Substitutions in a minibinder against an Asp23/Gls24 family protein

The target is a bacterial Asp23/Gls24 family envelope stress response protein.

Target sequence: MTATLEAPQAMGRTLSAVPPVLESPAPQPAAFRQRCARLAMSAARAVTVFPEVAEARFAITGTPSAPELEVDCILRDGEDTAAVIETITVHLVEDLEELLGARFHERRLELVVDRSLPRVGVGVVSAP

Starting binder sequence: SLARRRRLRRKKQELYWKIMSINLRAYLSDSDAAGGEGNLKAYAEILAYHDPIIKERIQIIEAAAGNEELLDALIALADQ

Predicted structure:
């Protein structure tokens, strides 16, 4: 079965007449962009509570109804690194969606363990 | 025992997660209250206010790391 029937749901895109005013895609409101920027900056700062996080960048873009998330994170290896990755990719993302008031339409999560960095636990144990 | 050590580590990670979540919400809430738009000075002051509190909470978590009852109590407190 092919889904060739478009007319009822496509009334906004109907070709039966030239619409008197074709609505352009609405520009993203400045308030939404500023809130996305603050939320992304806050997330990047909040993840530094984990000693495993060496570097983190967050970007939230898109529209209020279809927000998009980008995460780039460089992690140190350690006993808890897998748990930190889970916390960021699952729990933090859920927190961001709650605070934003919408689910992310698209997510790009790039978390990399860089074993050339000092392992978590070695510096802490030897530092007193 | 290995199982006990693994359980304590997971509780400690849960506390770190809860602190991260609390901080995220505090940063955003304080930023919204400051009028939000482009006020980088206010945002820097928000970070400077919260950073020492976070460091103290992390020190408390690390001091509790070997004590399951204390970790449980801290988790319950963080949920309030």
């Amino acid at each position: 079965m092919t889904a060739t029937l478009e007319a009822p749901q496509a009334m906004g895109r109907t070709l039966s007449a030239v619409p008197p005013v074709l609505e352009s895609p609405a520009p993203q409101p400045a308030a939404f962009r500023q809130r996305c920027a603050r939320l992304a900056m806050s997330a990047a700062r909040a993840v530094t509570v984990f000693p495993e996080v060496a570097e983190a960048r967050f970007a939230i873009t898109g529209t209020p109804s279809a927000p998009e998330l980008e995460v780039d994170c460089i992690l140190r290896d350690g006993e808890d690194t897998a748990a930190v990755i889970e916390t960021i990719t699952v729990h933090l993302v859920e927190d961001l969606e709650e605070l934003l008031g919408a689910r992310f339409h698209e997510r790009r999560l790039e978390l990399v363990v860089d074993r050339s960095l000092p392992r978590v636990g070695v510096g802490v144990v030897s530092a007193p | 025992s290995l199982a006990r050590r693994r359980r304590l580590r997971r509780k400690k990670q849960e506390l770190y997660w809860k602190i991260m979540s609390i901080n995220l919400r505090a940063y955003l809430s304080d930023s919204d209250a400051a009028g939000g738009e482009g006020n980088l000075k206010a945002y820097a002051e928000i970070l400077a206010y919260h950073d020492p509190i976070i460091k103290e909470r992390i020190q408390i978590i690390e001091a509790a790391a070997g004590n399951e009852e204390l970790l449980d109590a801290l988790i319950a407190l963080a949920d309030q």

Every structure and binding outcome described here is a computational prediction, not a measurement.

The first mutant carries W17Q in the binder's first helix, where Trp17 lies against the target's Thr87 and His91. The predicted effect on binding is no change. Glutamine reaches the same residues, which suggests that this contact does not need the large indole ring. The parent sequence, meaning the best design so far, keeps its tryptophan.

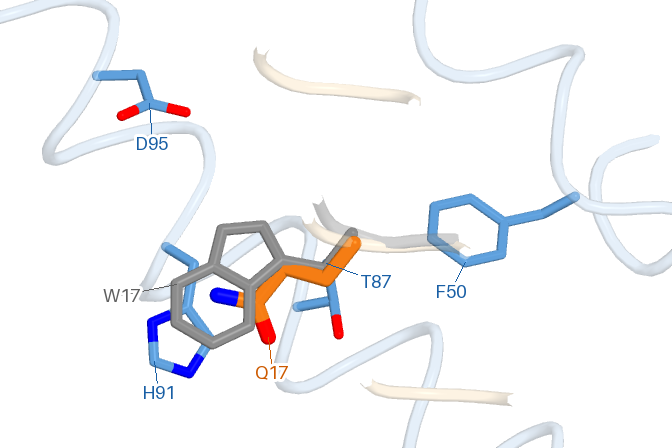
W17Q, with the old side chain in gray, the new one in orange, and target residues Phe50, Thr87, His91 and Asp95 in blue. The close-ups each come from a single predicted structure, whose polar contacts are dashed; a bond that most other predictions lack is treated as absent in the text.

S31L, further along the first helix, replaces a serine that hydrogen bonds to the target's Arg38. The substitution greatly improves predicted binding. Leucine rests against that same arginine, and its nonpolar surface probably gains more there than an exposed hydrogen bond did. Elsewhere, binder Tyr16 picks up target Pro51, and the backbone of binder Leu28 hydrogen bonds to target Ser42. S31L joins the parent sequence.

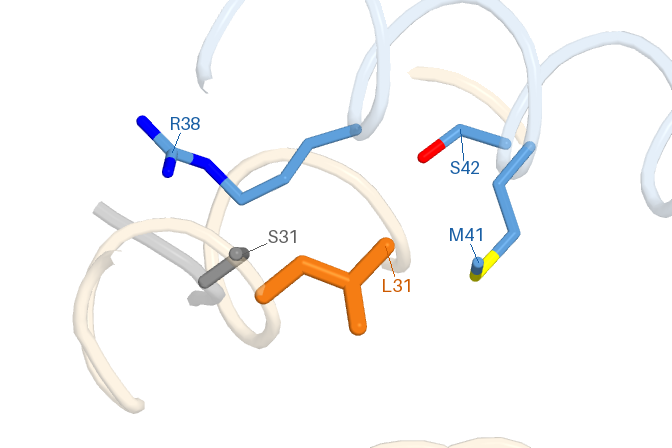
S31L beside target residues Arg38, Met41 and Ser42.

M20E puts a carboxylate in the middle of the first helix, where Met20 sits among the target's Ala46, Val47, Val49, Phe50, Thr87 and Leu92. Relative to the parent sequence, it makes the modelled interaction far weaker. The mutant cannot be placed reliably on the target, so there are no new contacts to read. The likely cause is the cost of stripping water from a charge in a largely hydrophobic pocket. Met20 stays.

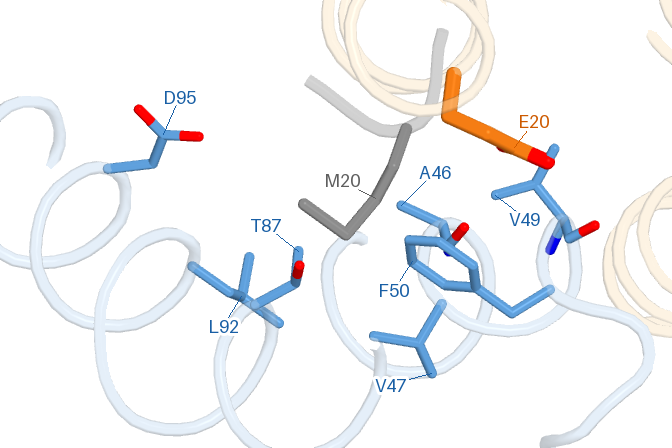
M20E superimposed on the parent's pose, with target residues Ala46, Val47, Val49, Phe50, Thr87 and Leu92.

The binder is next altered by Q13M, at a first-helix glutamine that leans on the target's Asp80. Its predicted grip is kept as it was. Methionine reaches target Phe50, Ala83 and Val84 as well as Asp80, while binder Met20 loses touch with target Val47. The gain and the loss may offset each other, and the substitution is not carried forward.

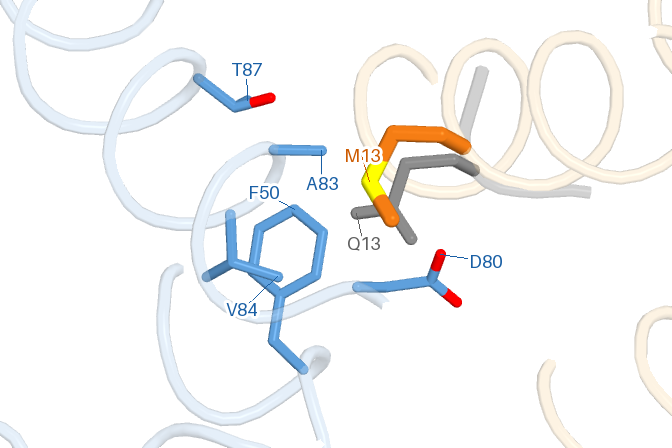
Q13M among target residues Phe50, Asp80, Ala83 and Val84.

I58Q is in the second helix, where Ile58 makes a nonpolar contact with the target's Val49. As a result of this substitution, predicted affinity is gained. Glutamine hydrogen bonds to the backbone of Val49 and lies against target Pro51, so it plausibly satisfies a main-chain group left available where the target's helix gives way to a loop. Binder Lys12 also forms a salt bridge with target Asp80, and binder Ile54 meets Val49 as Met20 leaves it. The parent sequence takes on I58Q.

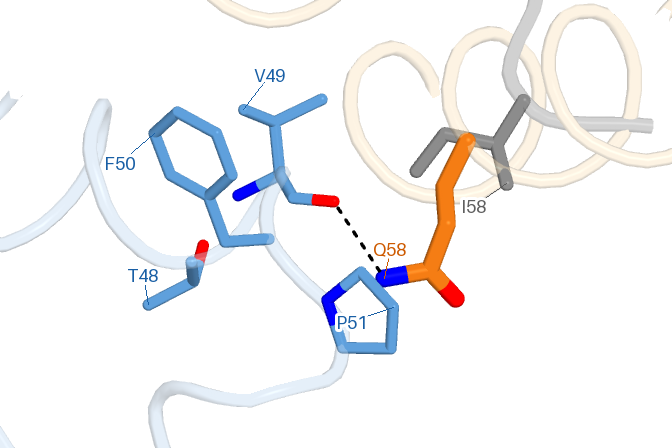
I58Q with target residues Thr48, Val49, Phe50 and Pro51.

W17R returns to the tryptophan that covers the target's Thr87 and His91, this time with a positive charge. The computed verdict on binding is no change. Arginine keeps those contacts, as glutamine did, presumably because its long stem supplies enough surface. Trp17 remains.

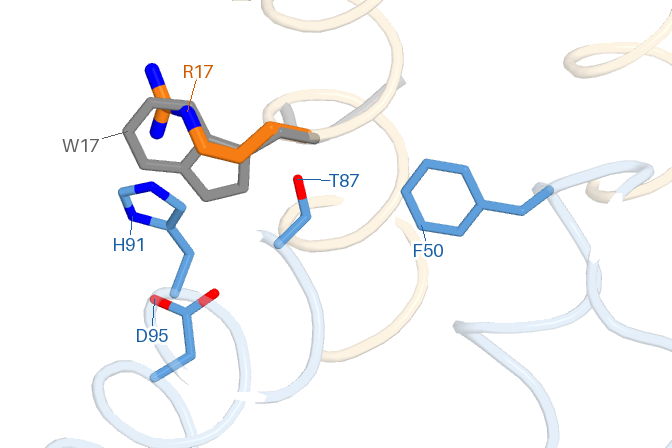
W17R with target residues Phe50, Thr87, His91 and Asp95.

Y27I exchanges a first-helix tyrosine, which lies on the target's Ser42 and Arg45, for a smaller branched side chain. It improves binding in the prediction. Isoleucine touches only Ser42, and binder Asp51 now packs against Arg45, its salt-bridge partner. One reading is that removing the ring lets the arginine settle against the binder's second helix. Y27I is carried forward alongside S31L and I58Q.

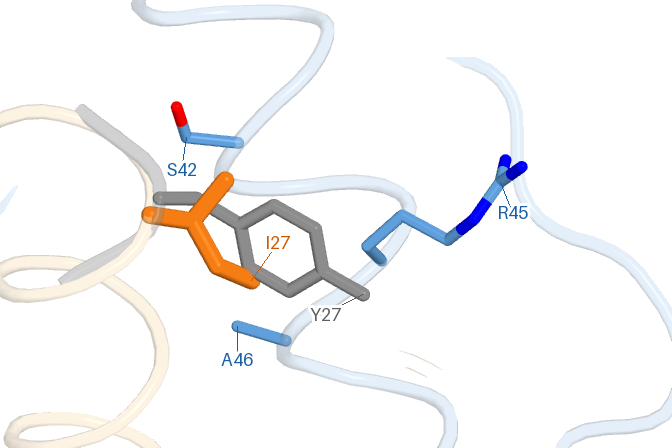
Y27I beside target residues Ser42, Arg45 and Ala46.

W17R comes up again on this updated parent sequence, in which Trp17 still contacts the target's Thr87 and His91. The modelled interaction is neither stronger nor weaker. Arginine again takes over the same contacts, so the tolerance holds in both backgrounds, and the parent is left alone.

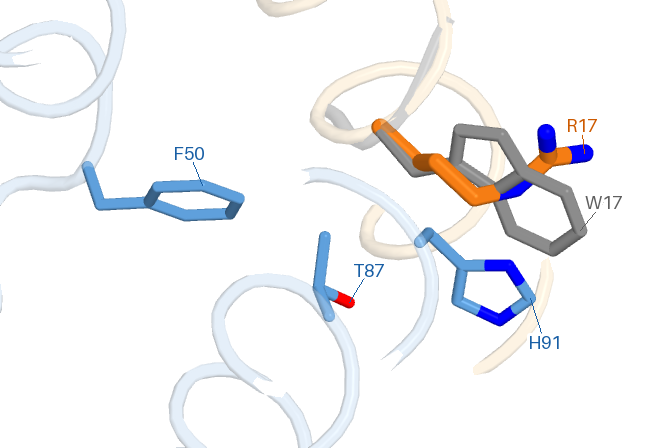
W17R with target residues Phe50, Thr87 and His91.

Q13V shortens binder Gln13, which now rests on the target's Asp80 and Ala83. The binder's computed hold on the target is unchanged. Valine touches the same residues, although binder Met20 slips off target Thr87. Since glutamine, methionine and valine fare alike, the position seems to care little about polarity or length. Gln13 is retained.

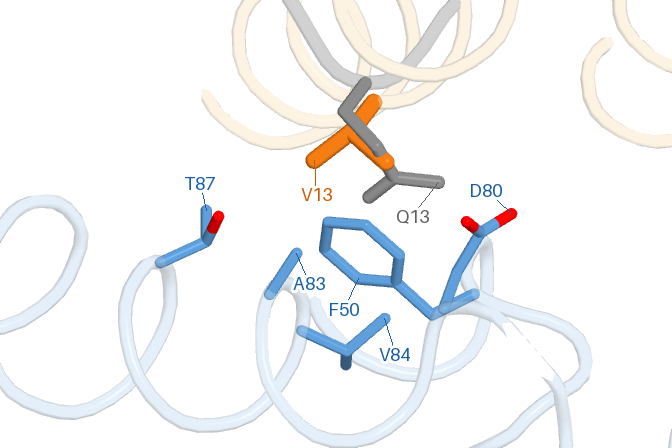
Q13V among target residues Phe50, Asp80, Ala83, Val84 and Thr87.

N23L replaces a first-helix asparagine that sits against the target's Ala46. Predicted affinity is neither gained nor lost. Leucine keeps Ala46 and adds target Val49, while binder Met20 trades target Thr87 for Val49 and binder Gln58 loses its packing on that valine. This looks like a redistribution of contacts with no net benefit, and Asn23 stays.

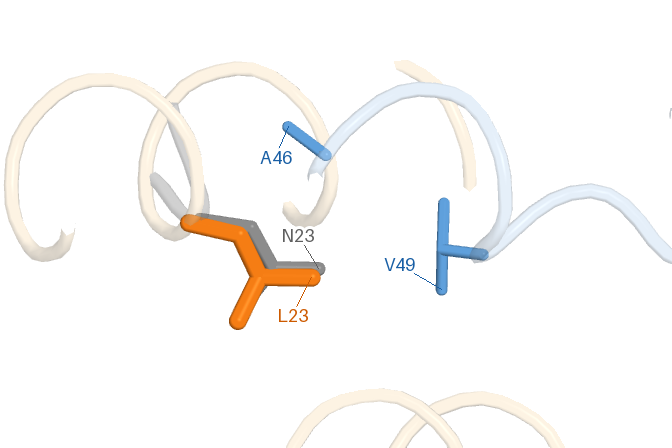
N23L beside target residues Ala46 and Val49.

D32W, at the end of the first helix, removes an aspartate that forms salt bridges with the target's Arg35 and Arg38. The prediction for binding is a loss. Tryptophan spreads over those arginines and target Leu39 and Leu99, and its backbone hydrogen bonds to Arg38, but the binder shifts. At the other end of the helix, Arg9 loses its salt bridge to target Asp80, Gln13 gives up target Asp80 and Ala83 to Tyr16, and Lys12 pairs with target Glu79. Extra packing apparently cannot make up for the lost charge pairing and altered seating. The parent keeps Asp32.

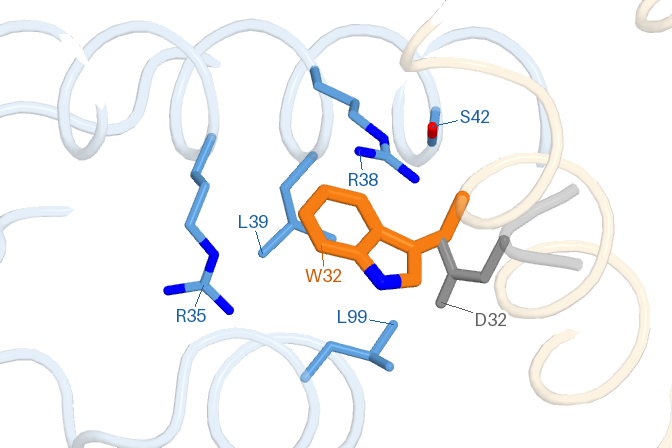
D32W in superposition, with target residues Arg35, Arg38, Leu39 and Leu99.

Y43F takes the hydroxyl off a second-helix tyrosine that contacts the target's Arg38 and Met41. It doesn't move predicted binding. Phenylalanine makes the same contacts, which implies that whatever this residue contributes comes from the ring. The substitution is not kept.

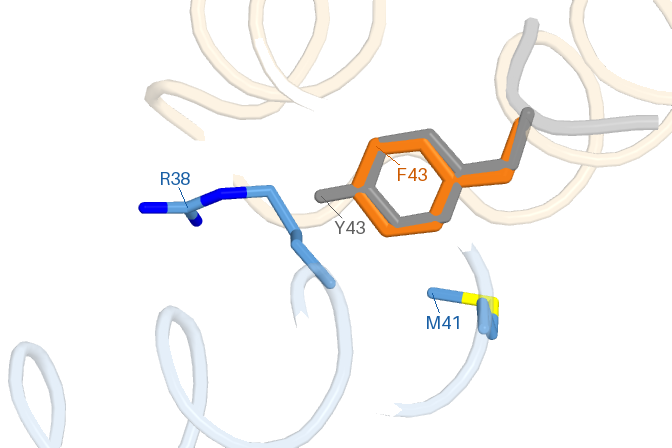
Y43F with target residues Arg38 and Met41.

N23M puts a long, flexible side chain in place of the binder asparagine next to the target's Ala46. Relative to the parent sequence, the computed interaction is about as strong. Methionine only grazes Ala46, and the contacts of binder Met20 and Gln58 rearrange just as they did with leucine. There seems to be no pocket here for it to fill, and the parent stands.

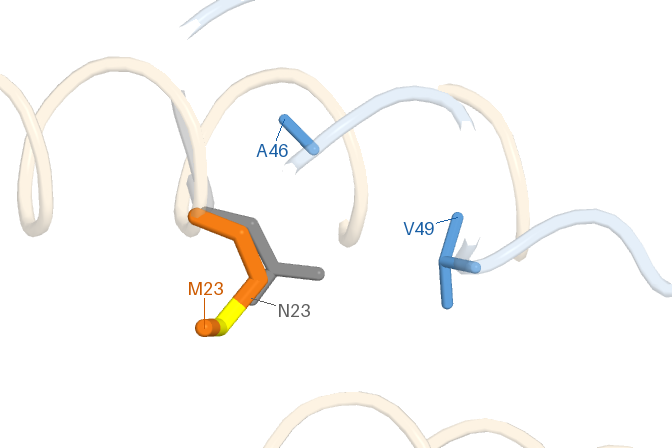
N23M beside target residues Ala46 and Val49.

E37K reverses a charge in the binder's loop after the first helix, where Glu37 just brushes the target's Gln34. The modelled grip stays as it was. Lysine is equally marginal in its contact with Gln34, so the position is probably too peripheral for the sign of its charge to matter. Glu37 remains.

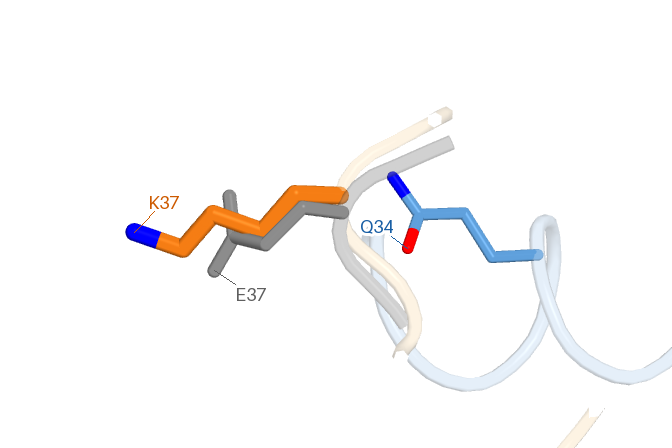
E37K near target residue Gln34.

D51Q neutralizes the second-helix aspartate that lies against the target's Arg45 and forms a salt bridge with it. As a result, predicted affinity is lost. Glutamine turns to target Val49, packing on it and hydrogen bonding to its backbone, and the binder changes position. Binder Arg9 loses its salt bridges to target Glu79 and Asp80, while binder Lys12 finds Glu79 and binder Tyr16 meets Asp80 and Ala83. The pairing with Arg45 likely helps hold the binder in register, and Asp51 is retained.

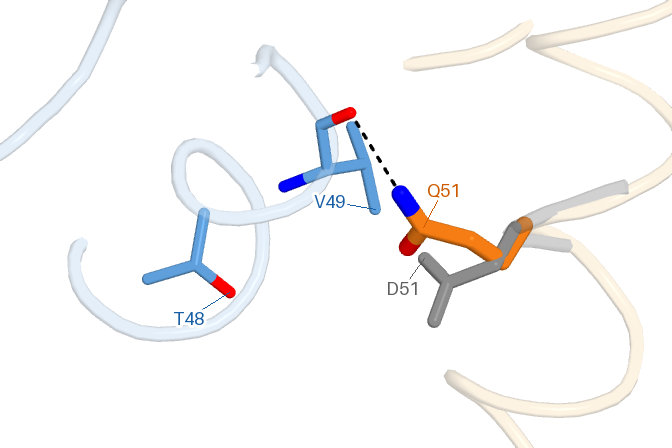
D51Q in superposition, with target residues Thr48 and Val49.

L28V trims a first-helix leucine that contacts the target's Arg38, Leu39 and Leu99 and whose backbone hydrogen bonds to target Ser42. The computed call on binding is no change. Valine holds on to Leu39 alone, and binder Leu24 gains a contact with target Asp95. The contacts don't explain why losing that much packing costs so little. Leu28 stays in the parent sequence.

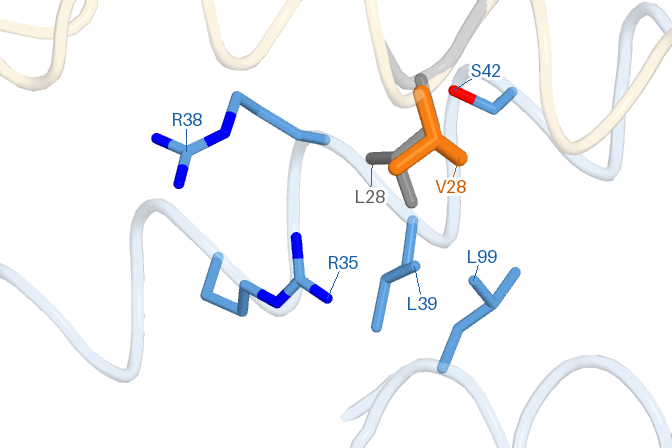
L28V among target residues Arg35, Arg38, Leu39, Ser42 and Leu99.

M20L alters the binder methionine that now sits against the target's Ala46, Phe50, Thr87 and Leu92. It leaves predicted binding where it was. Leucine occupies the same pocket, touching target Val47 in place of Thr87. Set beside M20E, this suggests that the pocket needs a hydrophobic side chain but allows some freedom in its shape. Met20 is kept.

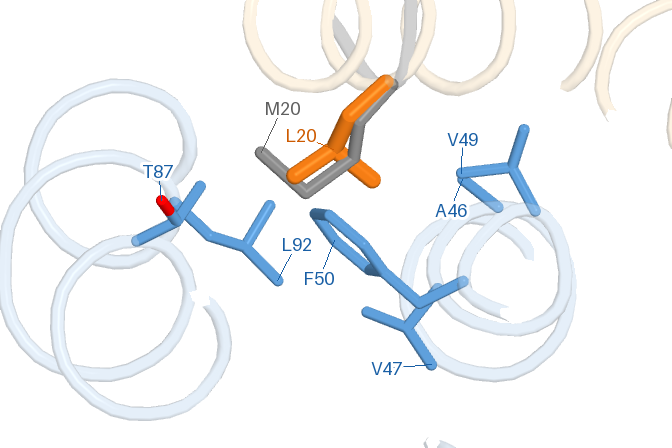
M20L among target residues Ala46, Val47, Phe50, Thr87 and Leu92.

Y16R replaces the first-helix tyrosine that lies across the target's Val49, Phe50 and Pro51. Compared with the parent sequence, the modelled interaction is far weaker. Arginine leaves that nonpolar patch for salt bridges with target Glu79 and Asp80, which binder Arg9 loses. The whole binder shifts, bringing its Trp17 onto target Ala83 and its Met20 onto target Asp80 and Val84. The mutant seems to sacrifice aromatic packing for charge pairs that the binder already had. Tyr16 stays.

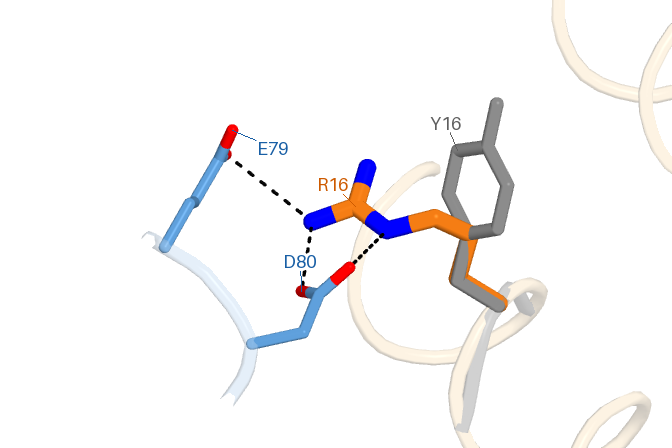
Y16R in superposition, with target residues Glu79 and Asp80.

N23I places a branched hydrophobic residue where binder Asn23 meets the target's Ala46. Affinity is predicted to be neither gained nor lost. Isoleucine touches Ala46 and Val49, and binder Glu37 settles against target Gln34. Once more, binder Met20 moves from Thr87 to Val49 and binder Gln58 stops packing there, so hydrophobic residues at position 23 appear only to reshuffle contacts. The parent sequence is unchanged.

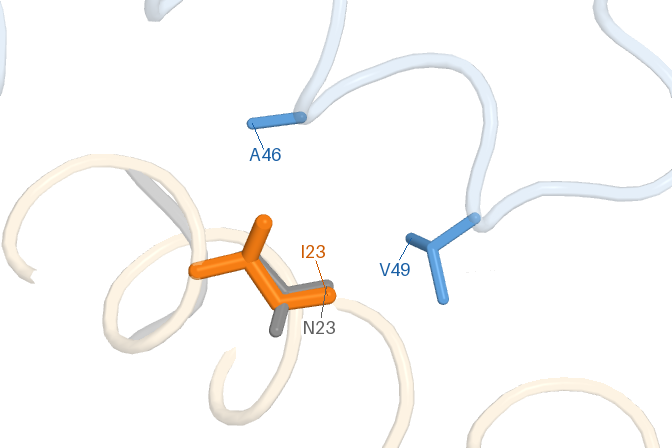
N23I beside target residues Ala46 and Val49.

The best design overall carries S31L, I58Q and Y27I. It is predicted to bind far better than the starting binder, and its interface is modelled with confidence.

Final binder sequence: SLARRRRLRRKKQELYWKIMSINLRAILSDLDAAGGEGNLKAYAEILAYHDPIIKERQQIIEAAAGNEELLDALIALADQ

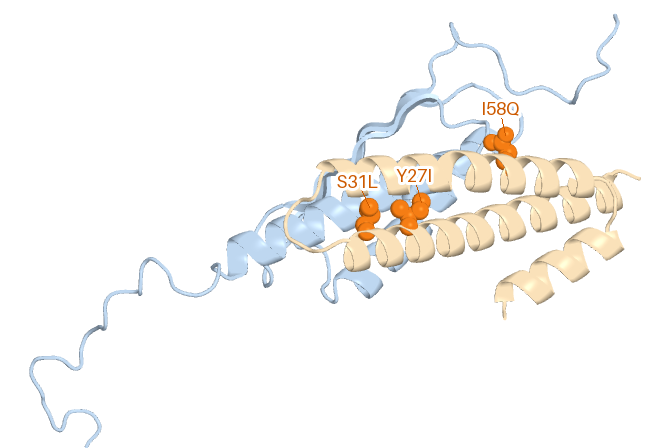
The whole final complex, with the target in pale blue, the binder in pale orange, and the side chains from Y27I, S31L and I58Q as orange spheres.

The predictions favor a binder whose first helix lays nonpolar side chains along the middle of the site. Binder position 16 suits an aromatic ring over target Val49, Phe50 and Pro51, and position 20 suits methionine or leucine in the pocket lined by target Ala46, Phe50 and Leu92. Binder Leu24 and Leu28 continue this strip toward target Leu39, Leu96 and Leu99, although Leu24 is untested and valine serves at 28. Isoleucine is preferred to tyrosine at binder position 27, beside target Ser42, and leucine to serine at 31, against target Arg38.

Around that strip, the models favor matched polar groups: binder Asp32 with target Arg35 and Arg38, binder Asp51 with target Arg45, and binder Gln58 with the backbone of target Val49. Binder Arg9, Lys12 and Arg25 also pair with acidic target residues, though no mutant tests them directly. Binder positions 13, 17, 23, 37 and 43 accept the substitutions tried without predicted benefit. What the predictions argue against is putting a charge at position 16 or 20, or giving up the aspartate at 32 or 51, even when the replacement makes new contacts of its own.